# Nanobody recognition of an EVE domain protein

The target was an EVE domain-containing protein from an unclassified Conexibacter.

Target sequence: MSTTWVLTCSPENYAATRAHAFGAIGIKQRNRRRASRIAVDDRVVLYLTGLQELAASVVVTGALTPNDELIWPDRSGTIDIYPWRFPTRPEHVPDEAEWIPAATLVDALDHIQKWPRAHWTLAFQGQLRPVSAHDEQVLVERLRAAETATVGS

Starting nanobody sequence: QVQLVESGGGLVQAGGSLRLSCAASGFTFGSSVMAWYRQAPGKEREWVAAISNSGGYTRYADSVKGRFTISRDNAKNTVYLQMNSLKPEDTAVYYCNVNEIYDFDYAETYWGQGTQVTVSA

In silico complex, binder last:
Amino acid sequence: MSTTWVLTCSPENYAATRAHAFGAIGIKQRNRRRASRIAVDDRVVLYLTGLQELAASVVVTGALTPNDELIWPDRSGTIDIYPWRFPTRPEHVPDEAEWIPAATLVDALDHIQKWPRAHWTLAFQGQLRPVSAHDEQVLVERLRAAETATVGS
Amino acid sequence: QVQLVESGGGLVQAGGSLRLSCAASGFTFGSSVMAWYRQAPGKEREWVAAISNSGGYTRYADSVKGRFTISRDNAKNTVYLQMNSLKPEDTAVYYCNVNEIYDFDYAETYWGQGTQVTVSA
């Protein structure tokens, strides 16, 4: 049984992940313990903080491992902000124009609905959390549709 | 201590322009996504615009697209909102926001005190 997770990252860190062909996702040191619950074949949906958009989904293909290769530089440019990585492959990767505003999902996702509507963004605070099977279906269908729209353009 | 201080609000006639500024301190500004929100009397605070840490990504609420421009100057730790073609419905207190700070291990949101924008017919 696979689990779907939502991973929060900055738009610039997402761009680095995309430039690396979605071959890995990065985990901050402080989230290593939570991330250890992610298994091979789990899905990870990428949420862009500040923009409040869902950008892509990937599938985990291997175990969490330490790695210091410079993919996601810190503000100094010399240290990677993600010392822990999962190898992944892309699942649904729409272009920027088709990224999904999370505000359009406020009434559809169980994960969001347990928060007050005025404060729905609290559902995406923190780097990482799992979602229900219902929310997985909603997210995957919306990302698949967004990817189809990208190809049609 | 995180501080966000907005300025540049005021009274302006419909069709006019204002430029808001938000001076930031107490965190690594250039590593943080910044946003503007607004709150009209009796309404919930609503998102207006956001800008990524390098400025490479910007987003706008549909109600302000084409009229408002968000920008930042990382050397001055300042984010701006240029507001053109103002309408009475833009009347609100405008708040600067940061909700992911590289230096902290959590998902905490910080707000400025706000600056009033009033657009007369």

Every structure and effect reported here rests on a computed assessment of the interface, not on measurement.

## The CDR2 and CDR3 loops

The first design combined the nanobody substitutions A50V in CDR2 and Y102V and F104H in CDR3, and predicted binding was essentially unchanged. Position 50 only grazed target G50 and L51 with either side chain. V102 lost the tyrosine's faint contact with target R30, while H104 gave up a backbone hydrogen bond to that residue and merely brushed target K28. The pose shifted, trading hydrogen bonds to target Q52 and Q125 for packing against target E12 and Q125. Gains and losses may have cancelled, and the starting design remained the incumbent.

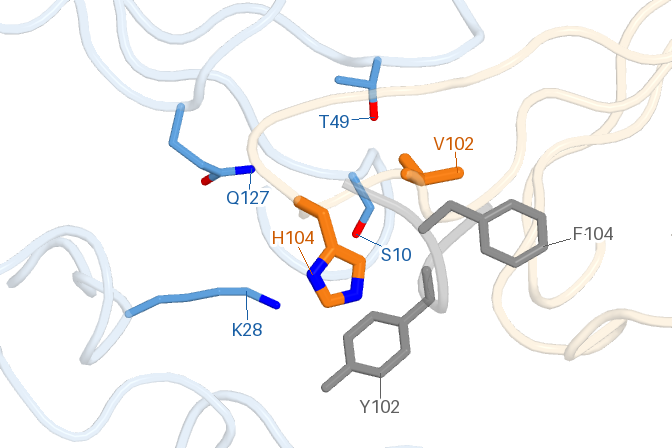
Y102V and F104H near target S10, K28, T49 and Q127, with old side chains gray, new ones orange and target residues blue. Dashes in these pictures mark polar contacts in a single prediction; the description keeps to bonds found in a majority of the models.

Y57W in CDR2, together with E100R and Y102N in CDR3, was predicted to impair binding severely and was not kept. Binder Y57 had rested against target P11, L51, E96 and W99, whereas the other two positions had made little or no contact. The larger indole may have fitted that surface poorly, but the variant could not be placed reliably, and no substitution could be singled out.

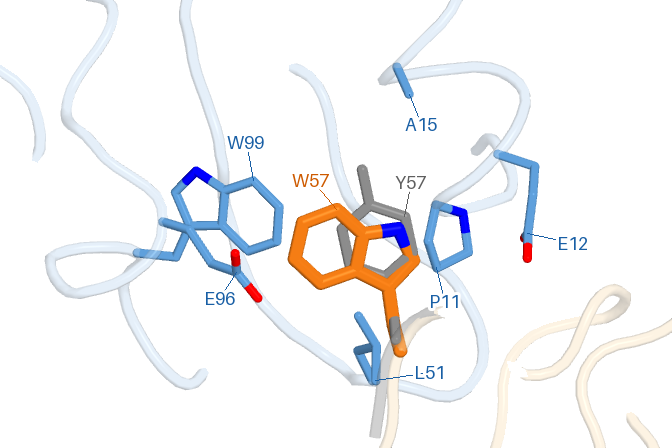
Y57W among target P11, L51, E96 and W99.

Pairing R59Q in CDR2 with F104W in CDR3 was predicted to destabilize the complex greatly, so the incumbent stood. Binder R59 had formed salt bridges with target E53 and E96, and F104 had engaged target R30 through a backbone hydrogen bond. No dependable pose emerged, but neutral glutamine cannot form those salt bridges, which suggested one cause.

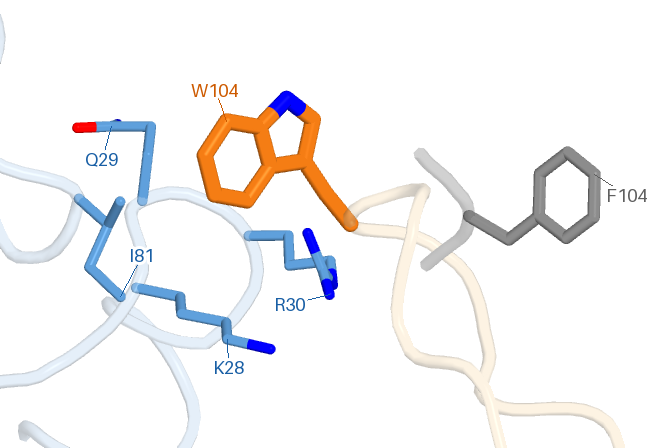
F104W beside target K28, Q29, R30 and I81.

A design with S52H in CDR2 and E100G and F104Y in CDR3 was predicted to impair binding sharply and was set aside. The binder's small S52 had lain against target P11 and hydrogen-bonded to target E12. Histidine may have crowded that spot, or glycine may have loosened CDR3, but the modelled arrangement was too uncertain to tell.

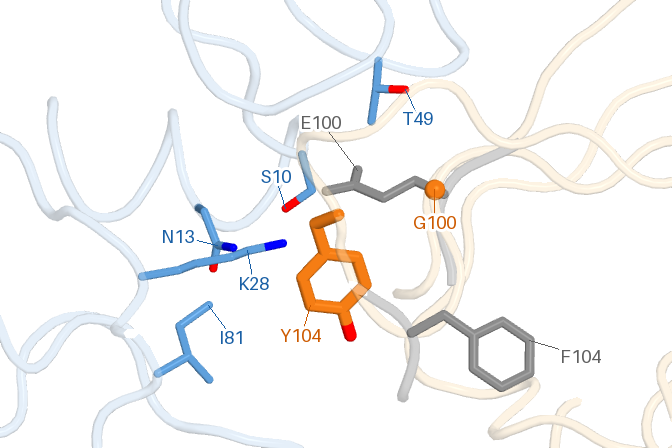
F104Y and E100G with target S10, N13, K28, T49 and I81.

## The CDR1 and CDR3 loops

V33D in CDR1 and F104I in CDR3 were together predicted to improve binding, and this design became the incumbent. Binder V33 had simply packed against target T49 and G50. Aspartate kept the contact with target G50 and added a hydrogen bond to its backbone, despite lying near the like charge of target E12. Binder I104 settled against target N31, R34 and L128, and binder Y57 gained contact with target E12. Both the polar anchor and the new aliphatic packing could have contributed.

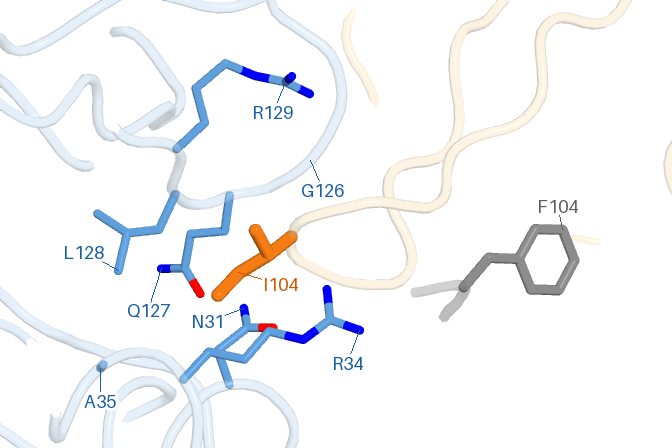
F104I with target N31, R34, Q127 and L128.

E100R alone, in CDR3, left the predicted stability of the complex about the same and was not adopted. Neither glutamate nor arginine held a lasting contact with the target, which probably explained why reversing the charge mattered so little.

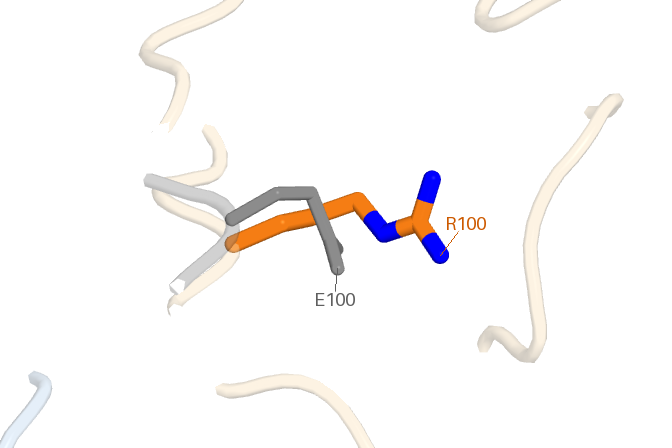
E100R, with no target residue near enough to be drawn.

S31F in CDR1, combined with the CDR3 reversion I104F, was predicted to impair binding, and neither was retained. Binder F31 packed against target D74 and R75, where serine had scarcely reached the arginine. However, F104 lost all of the isoleucine's packing, and in the shifted pose binder D105 exchanged its salt bridge with target R34 for packing against target R30. The CDR3 losses plausibly outweighed the added CDR1 contact.

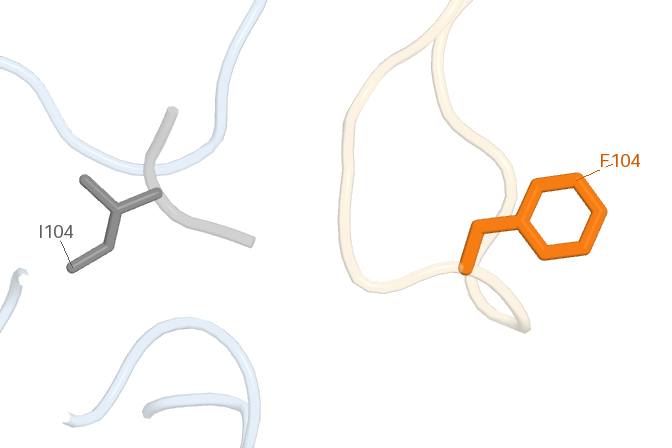
I104F, with no target residue within drawing distance.

## Around target E12, G50 and E53

The single CDR2 substitution G56A was predicted to stabilize the complex and was carried forward. Glycine and alanine both made only glancing contact with target E12, so the contacts did not explain the gain. Alanine restricts backbone freedom and may have steadied the loop between binder S54 and Y57.

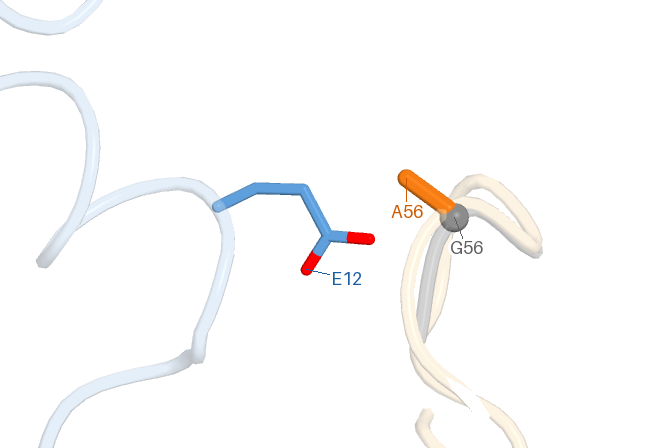
G56A beside target E12.

Reverting CDR1 with D33V was predicted to destabilize the complex, so aspartate stayed. Valine still packed against target T49 and G50 but could not make the aspartate's hydrogen bonds to them, and a hydrogen bond gained between binder Y37 and target Q52 did not compensate. This design isolated position 33, suggesting that its polar bonds were worth more than any repulsion from target E12.

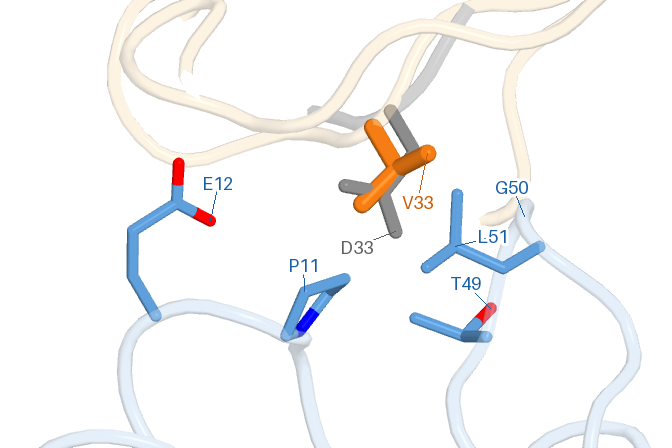
D33V near target E12, T49, G50 and L51.

With R59K in CDR2, binding was predicted to be severely impaired, and the incumbent was retained. Arginine had packed against target L51 while bridging target E53 and E96, and the lysine variant had no trustworthy pose. Since both residues are positive, charge alone appeared insufficient. The longer reach and broad guanidinium group of arginine may have been needed to engage two carboxylates at once.

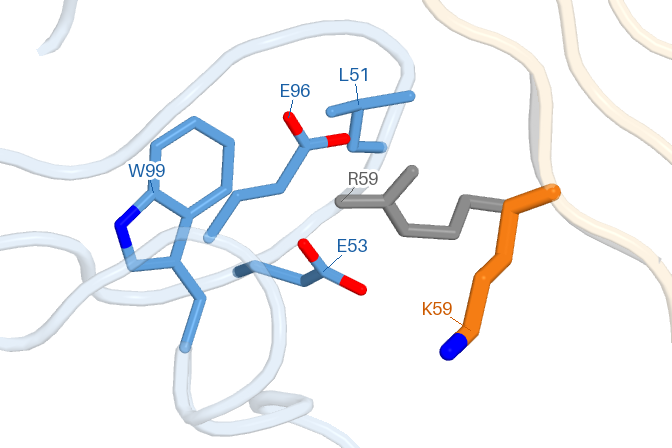
R59K with target L51, E53, E96 and W99.

## Target R75 and the neighboring surface

T28Y in CDR1, joined by E100R and Y102N in CDR3, was predicted to improve binding, and all three entered the incumbent. Tyrosine packed against target R75, which threonine had only skimmed, and aromatic rings generally pair well with arginine. Binder R100 now lay against target T49 and hydrogen-bonded to the backbone of target F124. In exchange, position 102 lost a backbone hydrogen bond to target R30, and binder I104 lost its contacts with target N31 and Q127. E100R had been neutral alone in an earlier background, so the gain could not be assigned to one substitution.

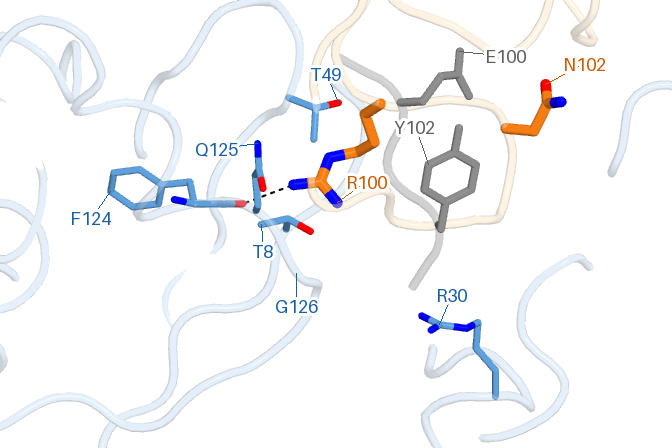
E100R and Y102N with target R30, T49, F124 and Q125.

Y28T in CDR1 with N53D in CDR2 was predicted to destabilize the complex markedly and was dropped. Binder Y28 had supplied the ring against target R75, and N53 had met target E12 through packing and a backbone hydrogen bond. The new contacts could not be established, but removing the ring and placing a carboxylate beside a glutamate were both plausible costs.

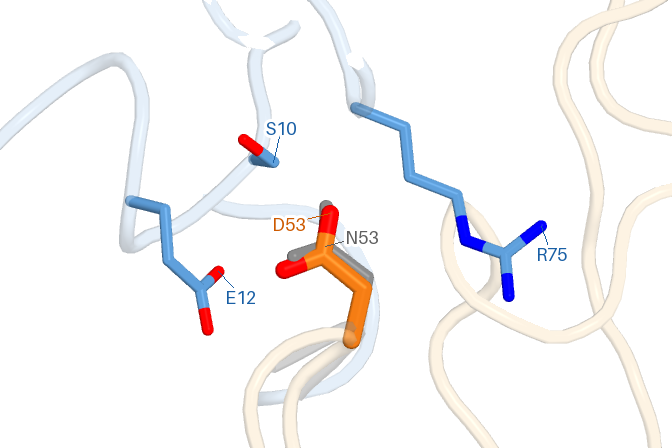
N53D near target S10, E12 and R75.

At the same two positions, Y28R and N53F were predicted to impair binding greatly, leaving the incumbent in place. Binder R28 brought a positive charge close to target R75, while F53 packed against target S10 and E12 without the former backbone hydrogen bond. Repulsion and the missing bond may have outweighed the extra packing gained by binder Y57 and A107.

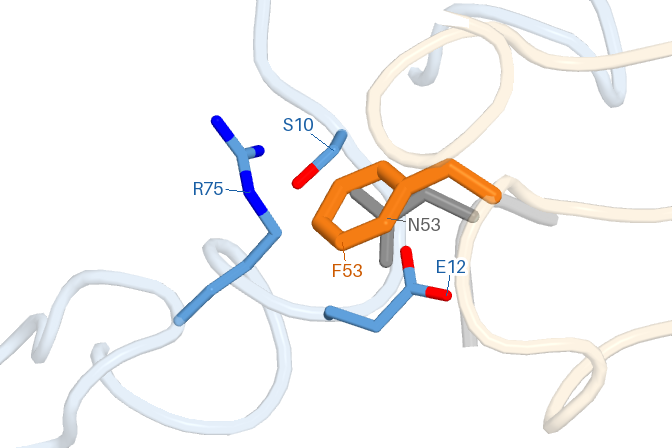
N53F alongside target S10, E12 and R75.

N53P in CDR2 and I104Y in CDR3 were jointly predicted to destabilize the complex and were not taken up. Proline still touched target E12 but lost the backbone hydrogen bond, consistent with its lack of an amide hydrogen. Binder I104 had by now only brushed target K28, and tyrosine found no stable partner. Packing against target T49 also passed from binder R100 to D33, so the lost bond was only one possible cause.

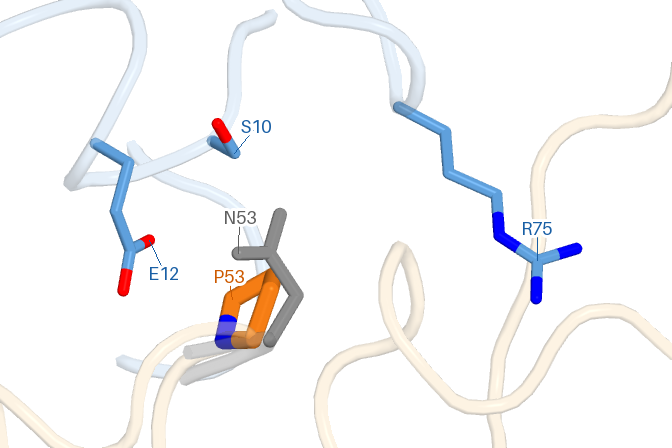
N53P with target S10, E12 and R75.

Combining S52T in CDR2 with R100Q and I104F in CDR3 was predicted to impair binding heavily, and the incumbent held. No binding geometry could be assigned with confidence. Threonine's extra methyl group might have disturbed the serine's fit against target P11 and E12, and glutamine might not have matched the arginine's reach to target F124. Position 104 had little contact to lose, although a bulkier ring could still have interfered.

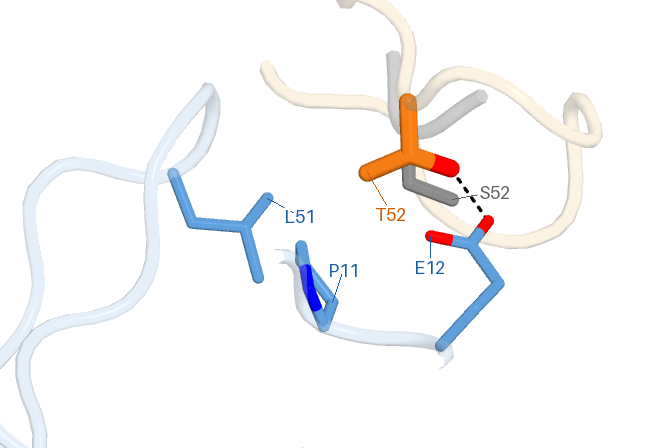
S52T beside target P11, E12 and L51.

G30I in CDR1 was predicted to destabilize the complex, so glycine was kept. Isoleucine packed against target R75, where glycine had made no steady contact, and binder I101 replaced R100 against target T49. These contacts did not clearly account for the loss. The loop may have depended on glycine's flexibility.

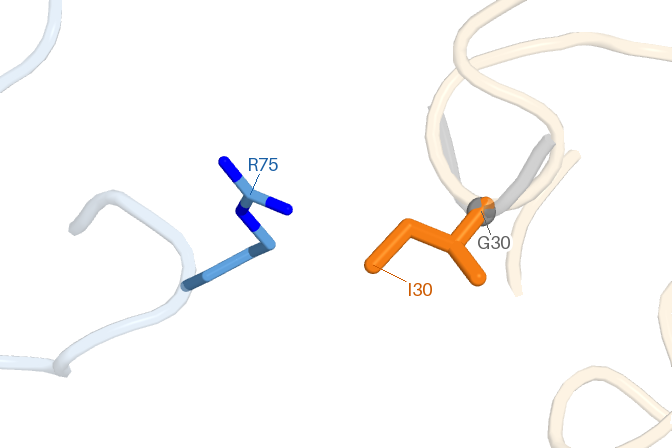
G30I next to target R75.

G30W in CDR1, R59Y in CDR2 and D103Y in CDR3 were predicted to impair binding drastically and were discarded. The design replaced the same glycine, the arginine that bridged target E53 and E96, and an aspartate that lay against target K28. Its pose was unresolved. Losing the arginine was a likely contributor, given the result with R59K.

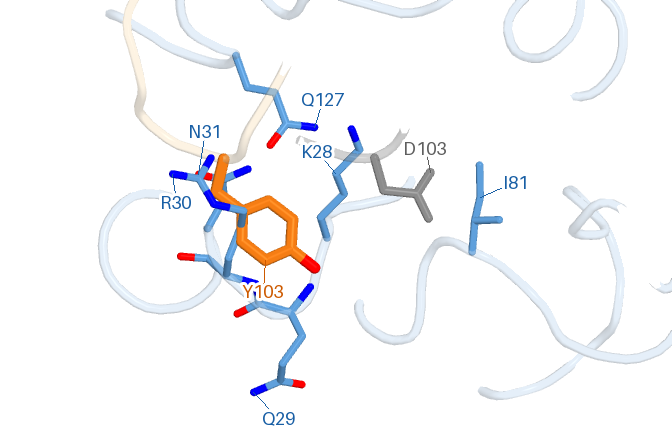
D103Y with target K28, R30, N31 and Q127.

## The interface as a whole

The best design overall carried T28Y, V33D, G56A, E100R, Y102N and F104I. Together they were predicted to improve binding greatly over the start, although the modelled interface was only moderately confident.

Final nanobody sequence: QVQLVESGGGLVQAGGSLRLSCAASGFYFGSSDMAWYRQAPGKEREWVAAISNSGAYTRYADSVKGRFTISRDNAKNTVYLQMNSLKPEDTAVYYCNVNRINDIDYAETYWGQGTQVTVSA

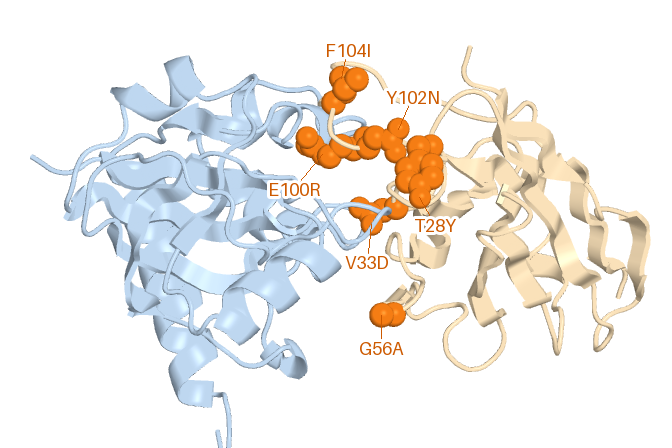
The whole final complex, with the target pale blue, the binder pale orange and side chains that differ from the start as orange spheres.

The predictions favored a binder built around CDR2. Its small polar S52, N53 and S54 hydrogen-bonded to target E12, its aromatic Y57 covered target P11, L51, E96 and W99, and its R59 bridged target E53 and E96. Of these positions only 59 was varied alone, and even lysine could not replace arginine there. Alanine was preferred to glycine at binder position 56.

In CDR1, they favored a hydrogen-bonding aspartate at position 33, facing target T49 and G50, and glycine over isoleucine at position 30. Support for binder Y28 against target R75, and for R100, N102 and I104 in CDR3, came only from combined substitutions. The binder's acidic D103 and D105 complemented target K28 and R30.

The predictions argued most directly against giving up binder R59 or D33. Less certainly, they disfavored larger residues at binder positions 52 and 57, loss of the backbone hydrogen bond at 53, a negative charge at 53 and a positive one at 28. Added packing did not reliably improve predicted binding, especially when it came at the cost of a hydrogen bond or salt bridge.